# Designing a minibinder against a Clostridium DJ-1/PfpI protein

The target is a DJ-1/PfpI domain-containing protein from Clostridium.

Target sequence: MCDMNVYVLMYDECALFEIILGCYFLKAKYNIITVGIDAEEIRSFEGIKVKCDTLMQNVSSSKGDVVVIPGGNINLINNKSLLRDFLCKSNLSECLFGAICSGVDILKENSLITSNDIDKYSISNVKLGNRFVLAKPNEYVDFALSLGIITNIYESQNDFDETVNFFKLFKEC

Starting minibinder: RGAADYSEEELEALVDKGYDLVYEQYGNPSEEAIEYFEEAAEILKESGNEELYNQIKILASFLQQ

Computed backbone of the complex, before any changes:
Amino acid sequence: MCDMNVYVLMYDECALFEIILGCYFLKAKYNIITVGIDAEEIRSFEGIKVKCDTLMQNVSSSKGDVVVIPGGNINLINNKSLLRDFLCKSNLSECLFGAICSGVDILKENSLITSNDIDKYSISNVKLGNRFVLAKPNEYVDFALSLGIITNIYESQNDFDETVNFFKLFKEC
Amino acid sequence: RGAADYSEEELEALVDKGYDLVYEQYGNPSEEAIEYFEEAAEILKESGNEELYNQIKILASFLQQ
Repeated sequence: MCDMNVYVLMYDECALFEIILGCYFLKAKYNIITVGIDAEEIRSFEGIKVKCDTLMQNVSSSKGDVVVIPGGNINLINNKSLLRDFLCKSNLSECLFGAICSGVDILKENSLITSNDIDKYSISNVKLGNRFVLAKPNEYVDFALSLGIITNIYESQNDFDETVNFFKLFKEC
Repeated sequence: RGAADYSEEELEALVDKGYDLVYEQYGNPSEEAIEYFEEAAEILKESGNEELYNQIKILASFLQQ
């Protein structure tokens, strides 16, 4: 049984495609837990109904846990103070964060990253740090790969190379 | 090994410097950033920390793609 959790934040009109591959990779060593911010049931931007595993108010994150924040229509999030409290406590607990698309704006709006971290958001690659992975929506493959790297899920260089070949280069292993 | 060539704090500093540079460089690392990771990897290999060694080598390879 895995001791650490990935908390995938869920809200109405969040974009599942941005974070699903990351969840797929991280499930190798983590429990994947969907966390409803406002409700246990949401409808994604793609039109998919999701019954979340739990509500944010019931979650207490710990060091080594990963918080994954999809983009979407972030203006539909109602429990903004609950979200801020959760993010701040998770950051103080030294959780890792992966945020993509407007999920990056959620981190900025709650002071986990600065405008300087975003202002040079250009054509460049995923912004990777030891506790943060920030990505544009079209970078969802590198977002997933980067999450796997900072969480150390790959068993070997060959394991990583095979993952890149299959999911990024579209080659049969 | 008589006297240590490095400490846990020195190793953490090397890795932190690498990550700080890569973070500022938006995933397009300078040679300096890669050198910090490679130096850390050598220390990890000598200390027998296979898990972190593997992670740092994978990170370096990813950044050089």

All structures and binding changes here are computational predictions, not measurements.

## The binder's loop and contact helices

The first variant of the binder, p.Tyr26Met/p.Gly27Gln/p.Leu59Asn, gives a large predicted loss against the starting design. Originally, loop residue Tyr26 hydrogen-bonds to the backbone of target Asp117 and rests against Lys120, Tyr121, Ser124 and Lys127. Gly27 grazes target Asn125 and Val126, while Leu59 in helix 3 meets target Leu128 and Ile149. The variant cannot be placed reliably. Losing a ring, restricting the loop and making a hydrophobic contact polar could each contribute.

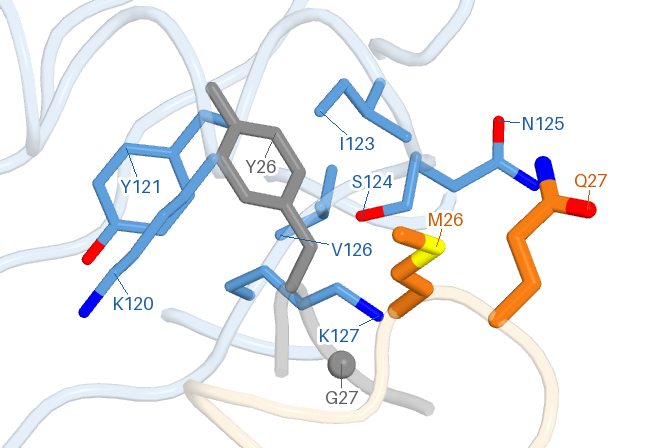
Substitutions p.Tyr26Met/p.Gly27Gln near target Lys120, Tyr121 and Lys127, with old side chains in gray, new ones in orange and target residues in blue. Each close-up shows one of several predicted models, with close polar atoms joined by dashes; some don't hold up in repeat predictions, and the text doesn't count them.

For p.Phe62Leu, the predicted effect is strongly negative. From helix 3, Phe62 reaches target Leu128, Asp142, Leu145, Ile149 and Phe160, a mostly hydrophobic group. With leucine, no dependable binding arrangement emerges. Leucine is also nonpolar, so the site probably needs the size or flat shape of the ring.

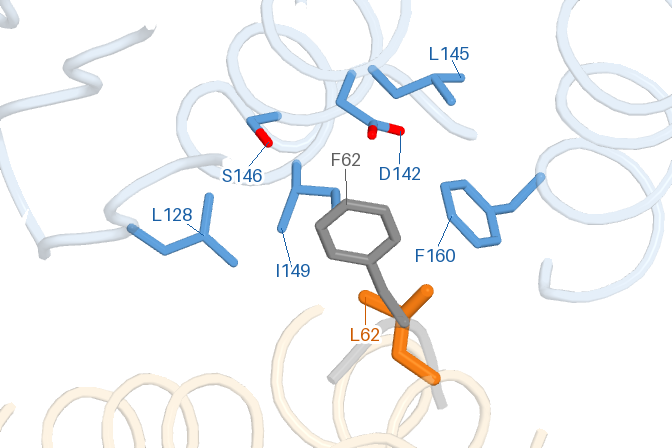
Substitution p.Phe62Leu among target Leu128, Leu145, Ile149 and Phe160.

The combination p.Tyr19Phe/p.Val22Ser/p.Lys57Thr is predicted to be advantageous and becomes the best design so far. In helix 1, Phe19 keeps tyrosine's contacts with target Leu128 and Gly129 but trades Asn130 for Ile149 and Ile150, plausible partners for a ring without a hydroxyl. Ser22 hydrogen-bonds to the backbone of target Leu128, a residue that valine only brushed. Position 57 in helix 3 stays in marginal contact with target Gln157. All three substitutions carry forward, though none can be credited alone.

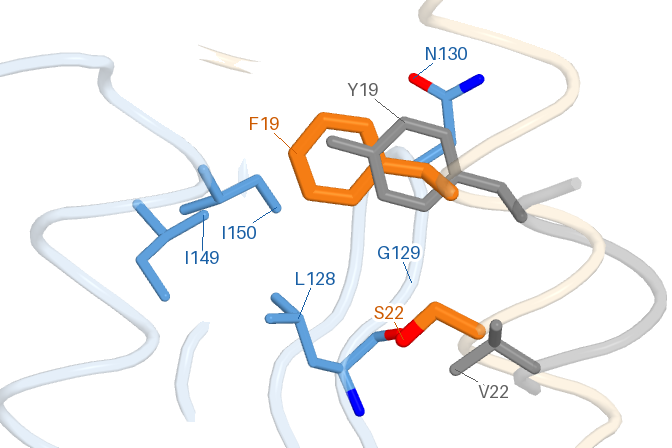
Substitutions p.Tyr19Phe/p.Val22Ser beside target Leu128, Gly129, Ile149 and Ile150.

On this new background, p.Tyr26Gln is predicted to be severely damaging. Tyr26 now only skims target Asn125, and glutamine holds no lasting contact, a local difference too small to explain the result. The whole binder shifts, however: Phe19 leaves target Leu128, Ile149 and Ile150, and Leu59 moves onto target Val126. A ring in the loop may help set the binder's orientation.

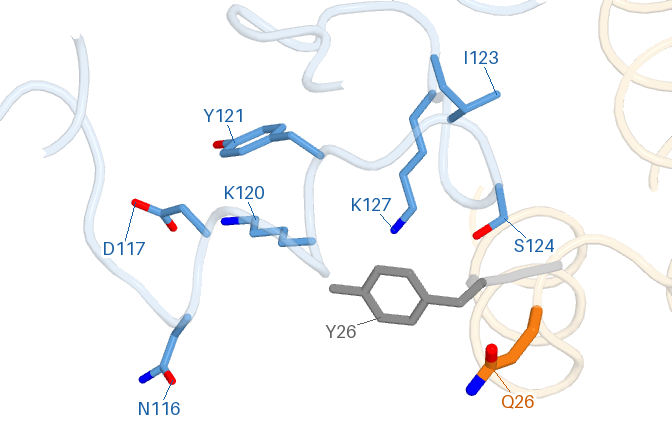
Substitution p.Tyr26Gln with target Asp117, Lys120, Tyr121 and Lys127.

## The polar rim and the hydrophobic center

The substitution p.Asp16Met is predicted to be tolerated, with essentially no change, and is not kept. Both side chains lie against target Asn130 from helix 1, which suggests that this contact does not depend on a negative charge.

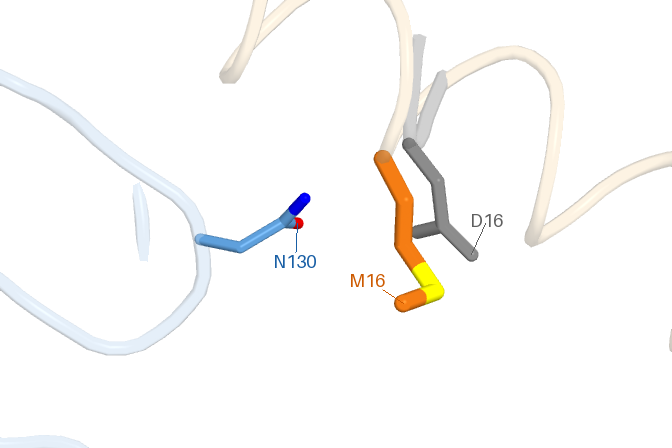
Substitution p.Asp16Met next to target Asn130.

With p.Tyr23Ala/p.Tyr26Gly/p.Leu59Ser, the predicted loss is large. Tyr23 in helix 1 leans on target Lys127 and Leu128, whereas alanine only grazes Lys120, Tyr121 and Leu128. Gly26 gives up the faint contact with target Asn125, and Ser59 scarcely reaches target Ile149, against which leucine sat. All three side chains shrink, so lost packing is a likely cause, but their shares cannot be separated.

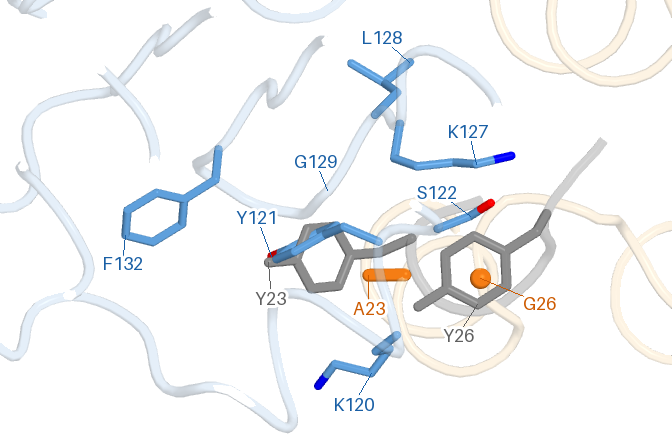
Substitutions p.Tyr23Ala/p.Tyr26Gly near target Lys120, Tyr121, Lys127 and Leu128.

The predicted effect of p.Glu51Thr is neutral, and Glu51 stays. Either residue at this helix 3 position makes only glancing contact with target Asn152, so shortening the side chain and removing its charge appears to cost little.

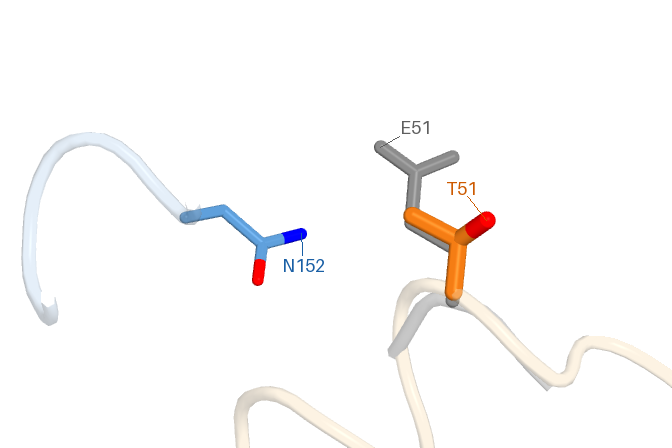
Substitution p.Glu51Thr beside target Asn152.

The variant p.Asp16Pro/p.Phe19Glu/p.Leu59Gly is predicted to be highly damaging. In the best design so far, Asp16 meets target Asn130, while Phe19 and Leu59 both cover target Ile149. The variant has no trustworthy placement from which to read new contacts. Glutamate would bring a charge to a nonpolar patch, and proline and glycine both tend to destabilize helices, so any of the three could be responsible.

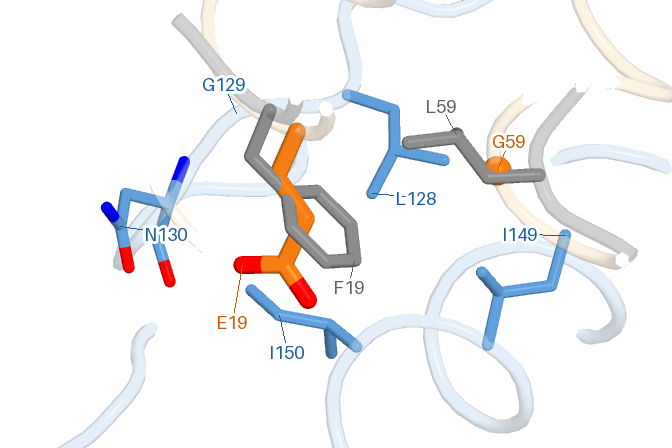
Substitutions p.Phe19Glu/p.Leu59Gly, overlaid on the earlier design's pose, with target Leu128, Ile149 and Ile150.

Combining p.Phe19Ile/p.Ile34Glu/p.Thr57Gln has a strongly negative predicted effect, and the binder's position becomes uncertain. Of the original residues, only Phe19 has substantial contacts, with target Leu128, Gly129, Ile149 and Ile150. Thr57 just reaches target Gln157, and Ile34 in helix 2 has no persistent partner on the target. Branched isoleucine may be a poor replacement for the ring, or Glu34 may disturb the binder's own fold.

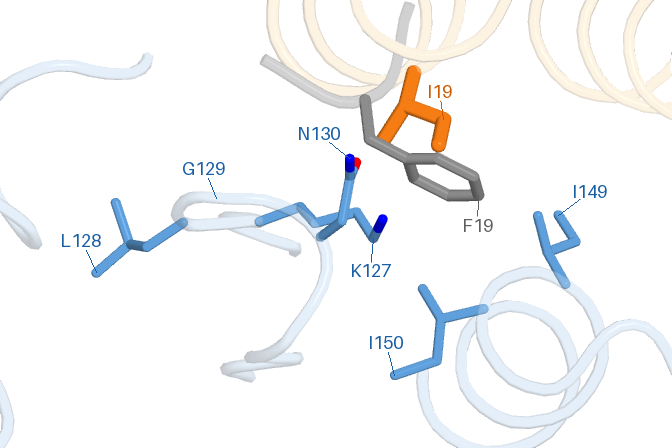
Substitution p.Phe19Ile near target Leu128, Gly129, Ile149 and Ile150.

## Along the target backbone at Leu128 and Ile149

Next, p.Ser22Val/p.Gln55Lys/p.Ala60Tyr brings a predicted loss. Val22 touches target Leu128 but cannot make serine's hydrogen bond. In helix 3, Gln55 bonds to the backbone of target Ile149 and lies against Asn152, whereas lysine merely brushes Asn152. Position 60 engages the target in neither form. Nearby contacts rearrange too, with Ile58 gaining target Ser156 and Ser61 losing its bond to target Gln157. The missing hydrogen bonds are a plausible cause, though this variant does not isolate them.

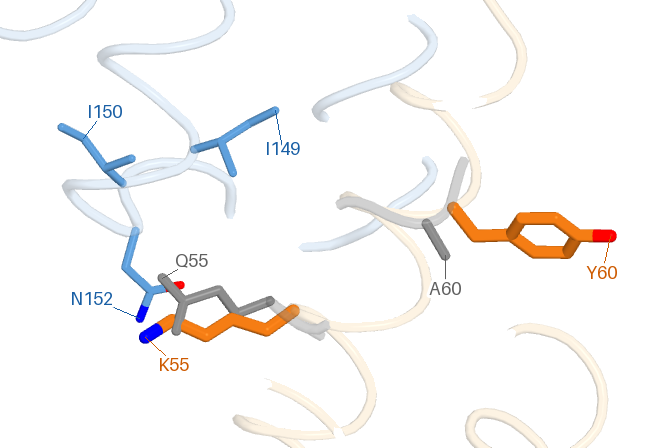
Substitutions p.Gln55Lys/p.Ala60Tyr with target Ile149, Ile150 and Asn152.

Taken alone, p.Tyr23Ala is predicted to be damaging. The ring's packing against target Lys127 and Leu128 disappears, and alanine finds no stable partner. The binder moves, gaining a hydrogen bond from Glu51 to target Asn152 but pulling Phe19 off target Ile149 and Ile150, and Phe62 off target Leu128. Tyr23 thus seems to help keep the other rings seated.

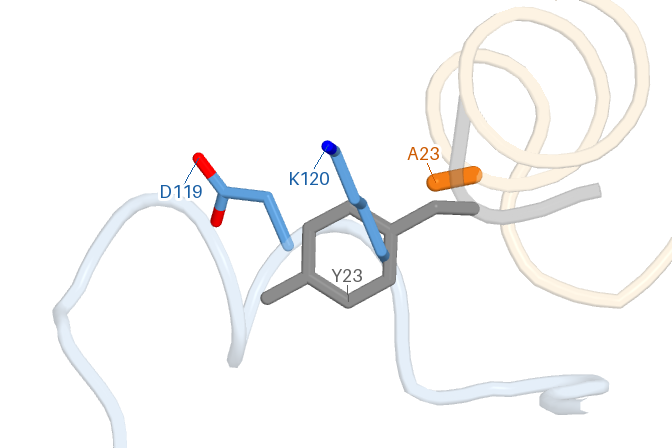
Substitution p.Tyr23Ala near target Asp119 and Lys120, with the old binder overlaid on the new pose.

For p.Phe19Leu/p.Tyr26Gly/p.Glu51Leu, a large loss is predicted, and no convincing complex forms in the model. Phe19 had bridged target Leu128 and Ile149, while Tyr26 and Glu51 had only light contacts with target Asn125 and Asn152, respectively. Removing two aromatic rings is a reasonable explanation, although a contribution from Leu51 cannot be excluded.

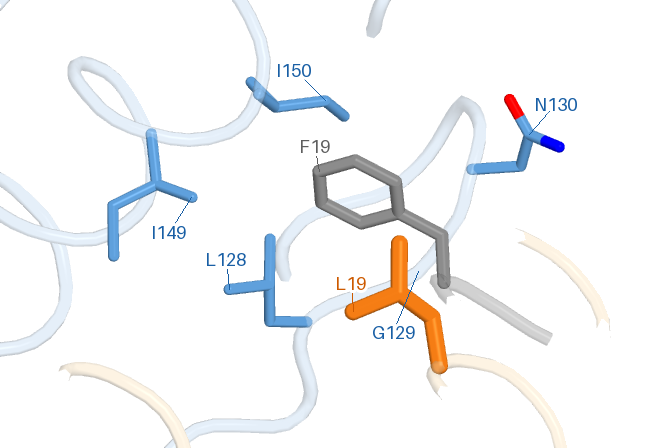
Substitution p.Phe19Leu, overlaid on the earlier design's pose, with target Leu128, Gly129, Ile149 and Ile150.

The single substitution p.Gln55Val has a sharply negative predicted effect. Glutamine's amide reaches the backbone of target Ile149, and its side chain rests on target Asn152. With valine, the binder cannot be docked with confidence. Valine is short, has no side-chain hydrogen-bond donor and is less suited to a helix, so reach and polarity may both matter here.

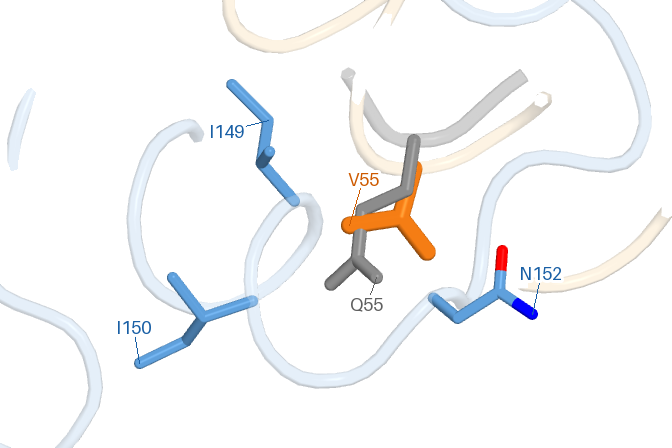
Substitution p.Gln55Val beside target Ile149, Ile150 and Asn152.

In helix 1, p.Ser22Gln is predicted to be very damaging. Serine's bond to the backbone of target Leu128 gives way to one with the backbone of Ser124, and the binder slides. Phe19 leaves target Ile149 and Ile150 and picks up Lys127, which binder Tyr23 loses. Glutamine is probably too long to bond from the original position, and a new hydrogen bond need not make up for displaced packing.

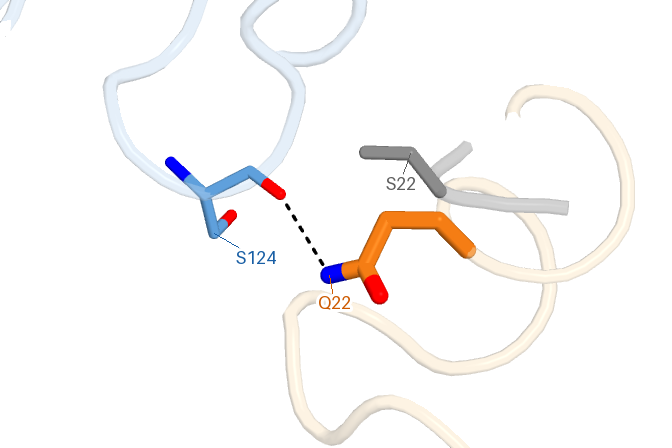
Substitution p.Ser22Gln near target Ser124, with the old binder overlaid on the new pose.

By itself, p.Phe19Leu produces a large predicted loss. Where phenylalanine spans target Leu128, Gly129, Ile149 and Ile150, leucine meets only Lys127 in a repositioned complex. Binder Phe62 also loses target Leu128. As at position 62, hydrophobicity alone appears insufficient, and the ring's breadth probably matters.

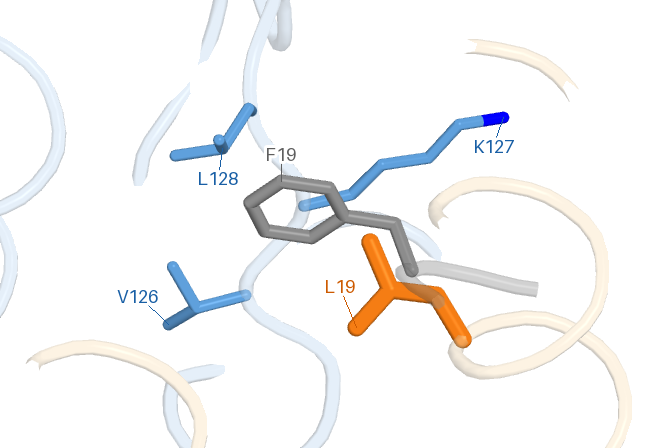
Substitution p.Phe19Leu near target Val126, Lys127 and Leu128, with the old binder overlaid on the new pose.

## The surfaces around target Lys127 and Asn152

The loop substitution p.Tyr26Trp yields a predicted gain and is carried into the best design so far. Tyrosine only skimmed target Asn125, whereas tryptophan lies against target Lys127. Its larger ring system likely offers a good surface for the long hydrocarbon portion of lysine. This fits the earlier predicted loss with glutamine, which has no ring.

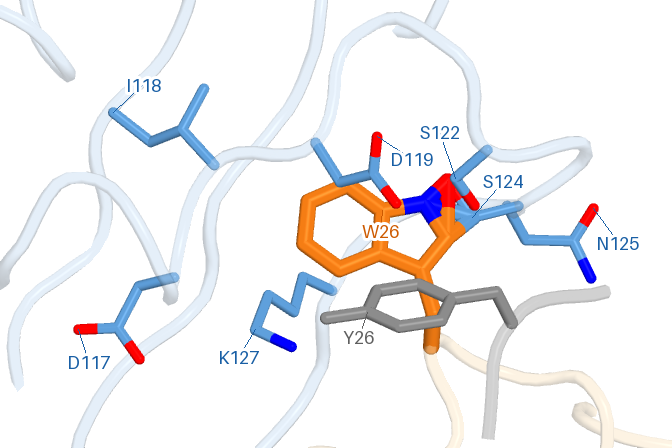
Substitution p.Tyr26Trp with target Asp117, Ser124, Asn125 and Lys127.

Against the design containing Trp26, p.Ile58Lys is predicted to be severely damaging. Ile58 in helix 3 nestles among target Ile149, Tyr154, Gln157 and Phe160, and the lysine variant has no reliable bound arrangement. Burying a charge in these largely nonpolar surroundings would probably be costly.

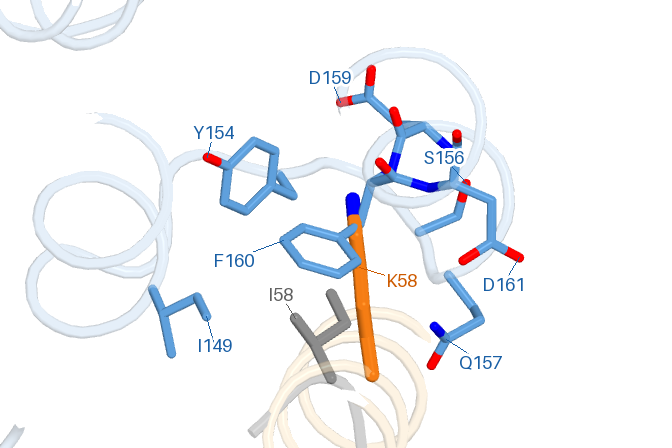
Substitution p.Ile58Lys, overlaid on the earlier design's pose, among target Ile149, Tyr154, Gln157 and Phe160.

The predicted effect of p.Asp16Tyr/p.Phe19Tyr/p.Glu51Pro is strongly negative. Tyr16 makes fuller contact with target Asn130 than aspartate did, and Pro51 retains a backbone hydrogen bond to target Asn152. Tyr19, however, loses target Ile149 and Ile150, returning to the contacts it had at the start. Although Trp26 gains target Asp142, Ser22 and Tyr23 lose their bonds to the backbone of target Leu128, and Tyr23 its bond to target Asp117. The restored hydroxyl may suit the isoleucines poorly, but the other substitutions could share the blame.

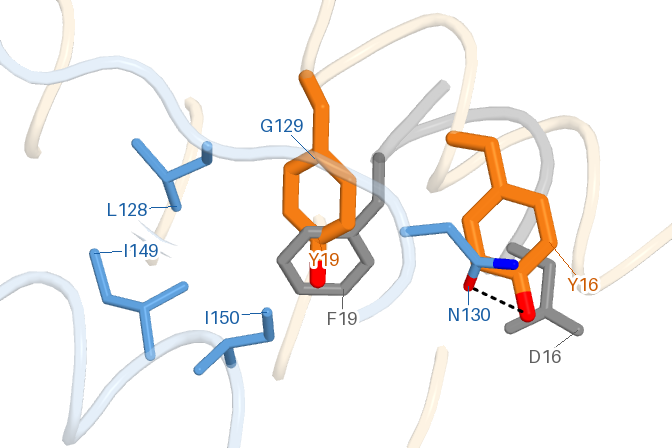
Substitutions p.Asp16Tyr/p.Phe19Tyr near target Leu128, Asn130, Ile149 and Ile150.

In helix 3, p.Gln55Arg is predicted to be advantageous and is kept. Gln55 by now bonds to the backbones of target Ile149 and Ile150 and rests on Asn152, and arginine preserves all of this. Elsewhere, Thr57 and the backbone of Ile58 gain hydrogen bonds to target Gln157, and Glu51 bonds to target Asn152 through its side chain instead of its backbone. Phe19 loses target Ile150, and Ile58 loses target Tyr154. The unchanged partners at position 55 do not explain the gain, though arginine's flat guanidinium group may suit backbone carbonyls especially well.

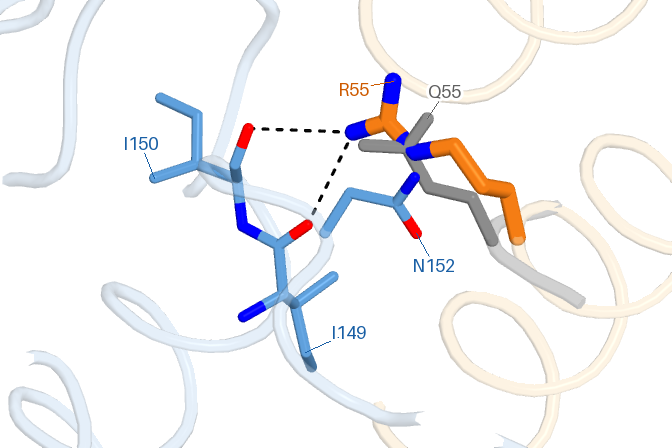
Substitution p.Gln55Arg beside target Ile149, Ile150 and Asn152.

## The whole interface

The best design overall carries p.Tyr19Phe/p.Val22Ser/p.Tyr26Trp/p.Gln55Arg/p.Lys57Thr. It shows a large predicted gain over the start, and its interface is modelled with confidence.

Final sequence: RGAADYSEEELEALVDKGFDLSYEQWGNPSEEAIEYFEEAAEILKESGNEELYNRITILASFLQQ

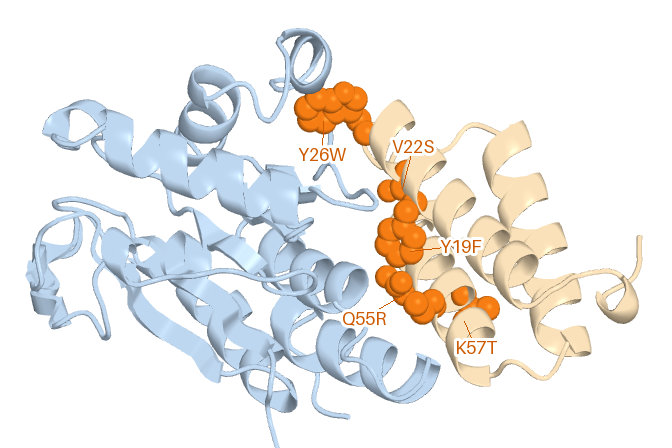
The final complex, with the target in pale blue, the binder in pale orange and side chains that differ from the start as orange spheres.

The predictions favor a binder that covers the hydrophobic surface around target Leu128, Ile149 and Phe160. Phenylalanine is preferred at binder positions 19 and 62, where even leucine brings a large predicted loss, and nonpolar isoleucine is preferred to lysine at 58. Leu59 adds to this surface, although it is never changed alone. Beside target Lys127, large aromatic residues are favored: tyrosine at binder position 23 and tryptophan at 26.

The favored polar residues reach the target's backbone. Small Ser22 bonds to target Leu128, and long Arg55 bonds to target Ile149 and Ile150. Thr57 and Ser61 add modelled bonds to target Gln157, whose separate value is untested. Binder positions 16 and 51 look more permissive, accepting methionine and threonine, respectively.

The predictions argue against shrinking the aromatic side chains, placing charge in the hydrophobic center, lengthening Ser22 to glutamine or putting a short nonpolar residue at position 55.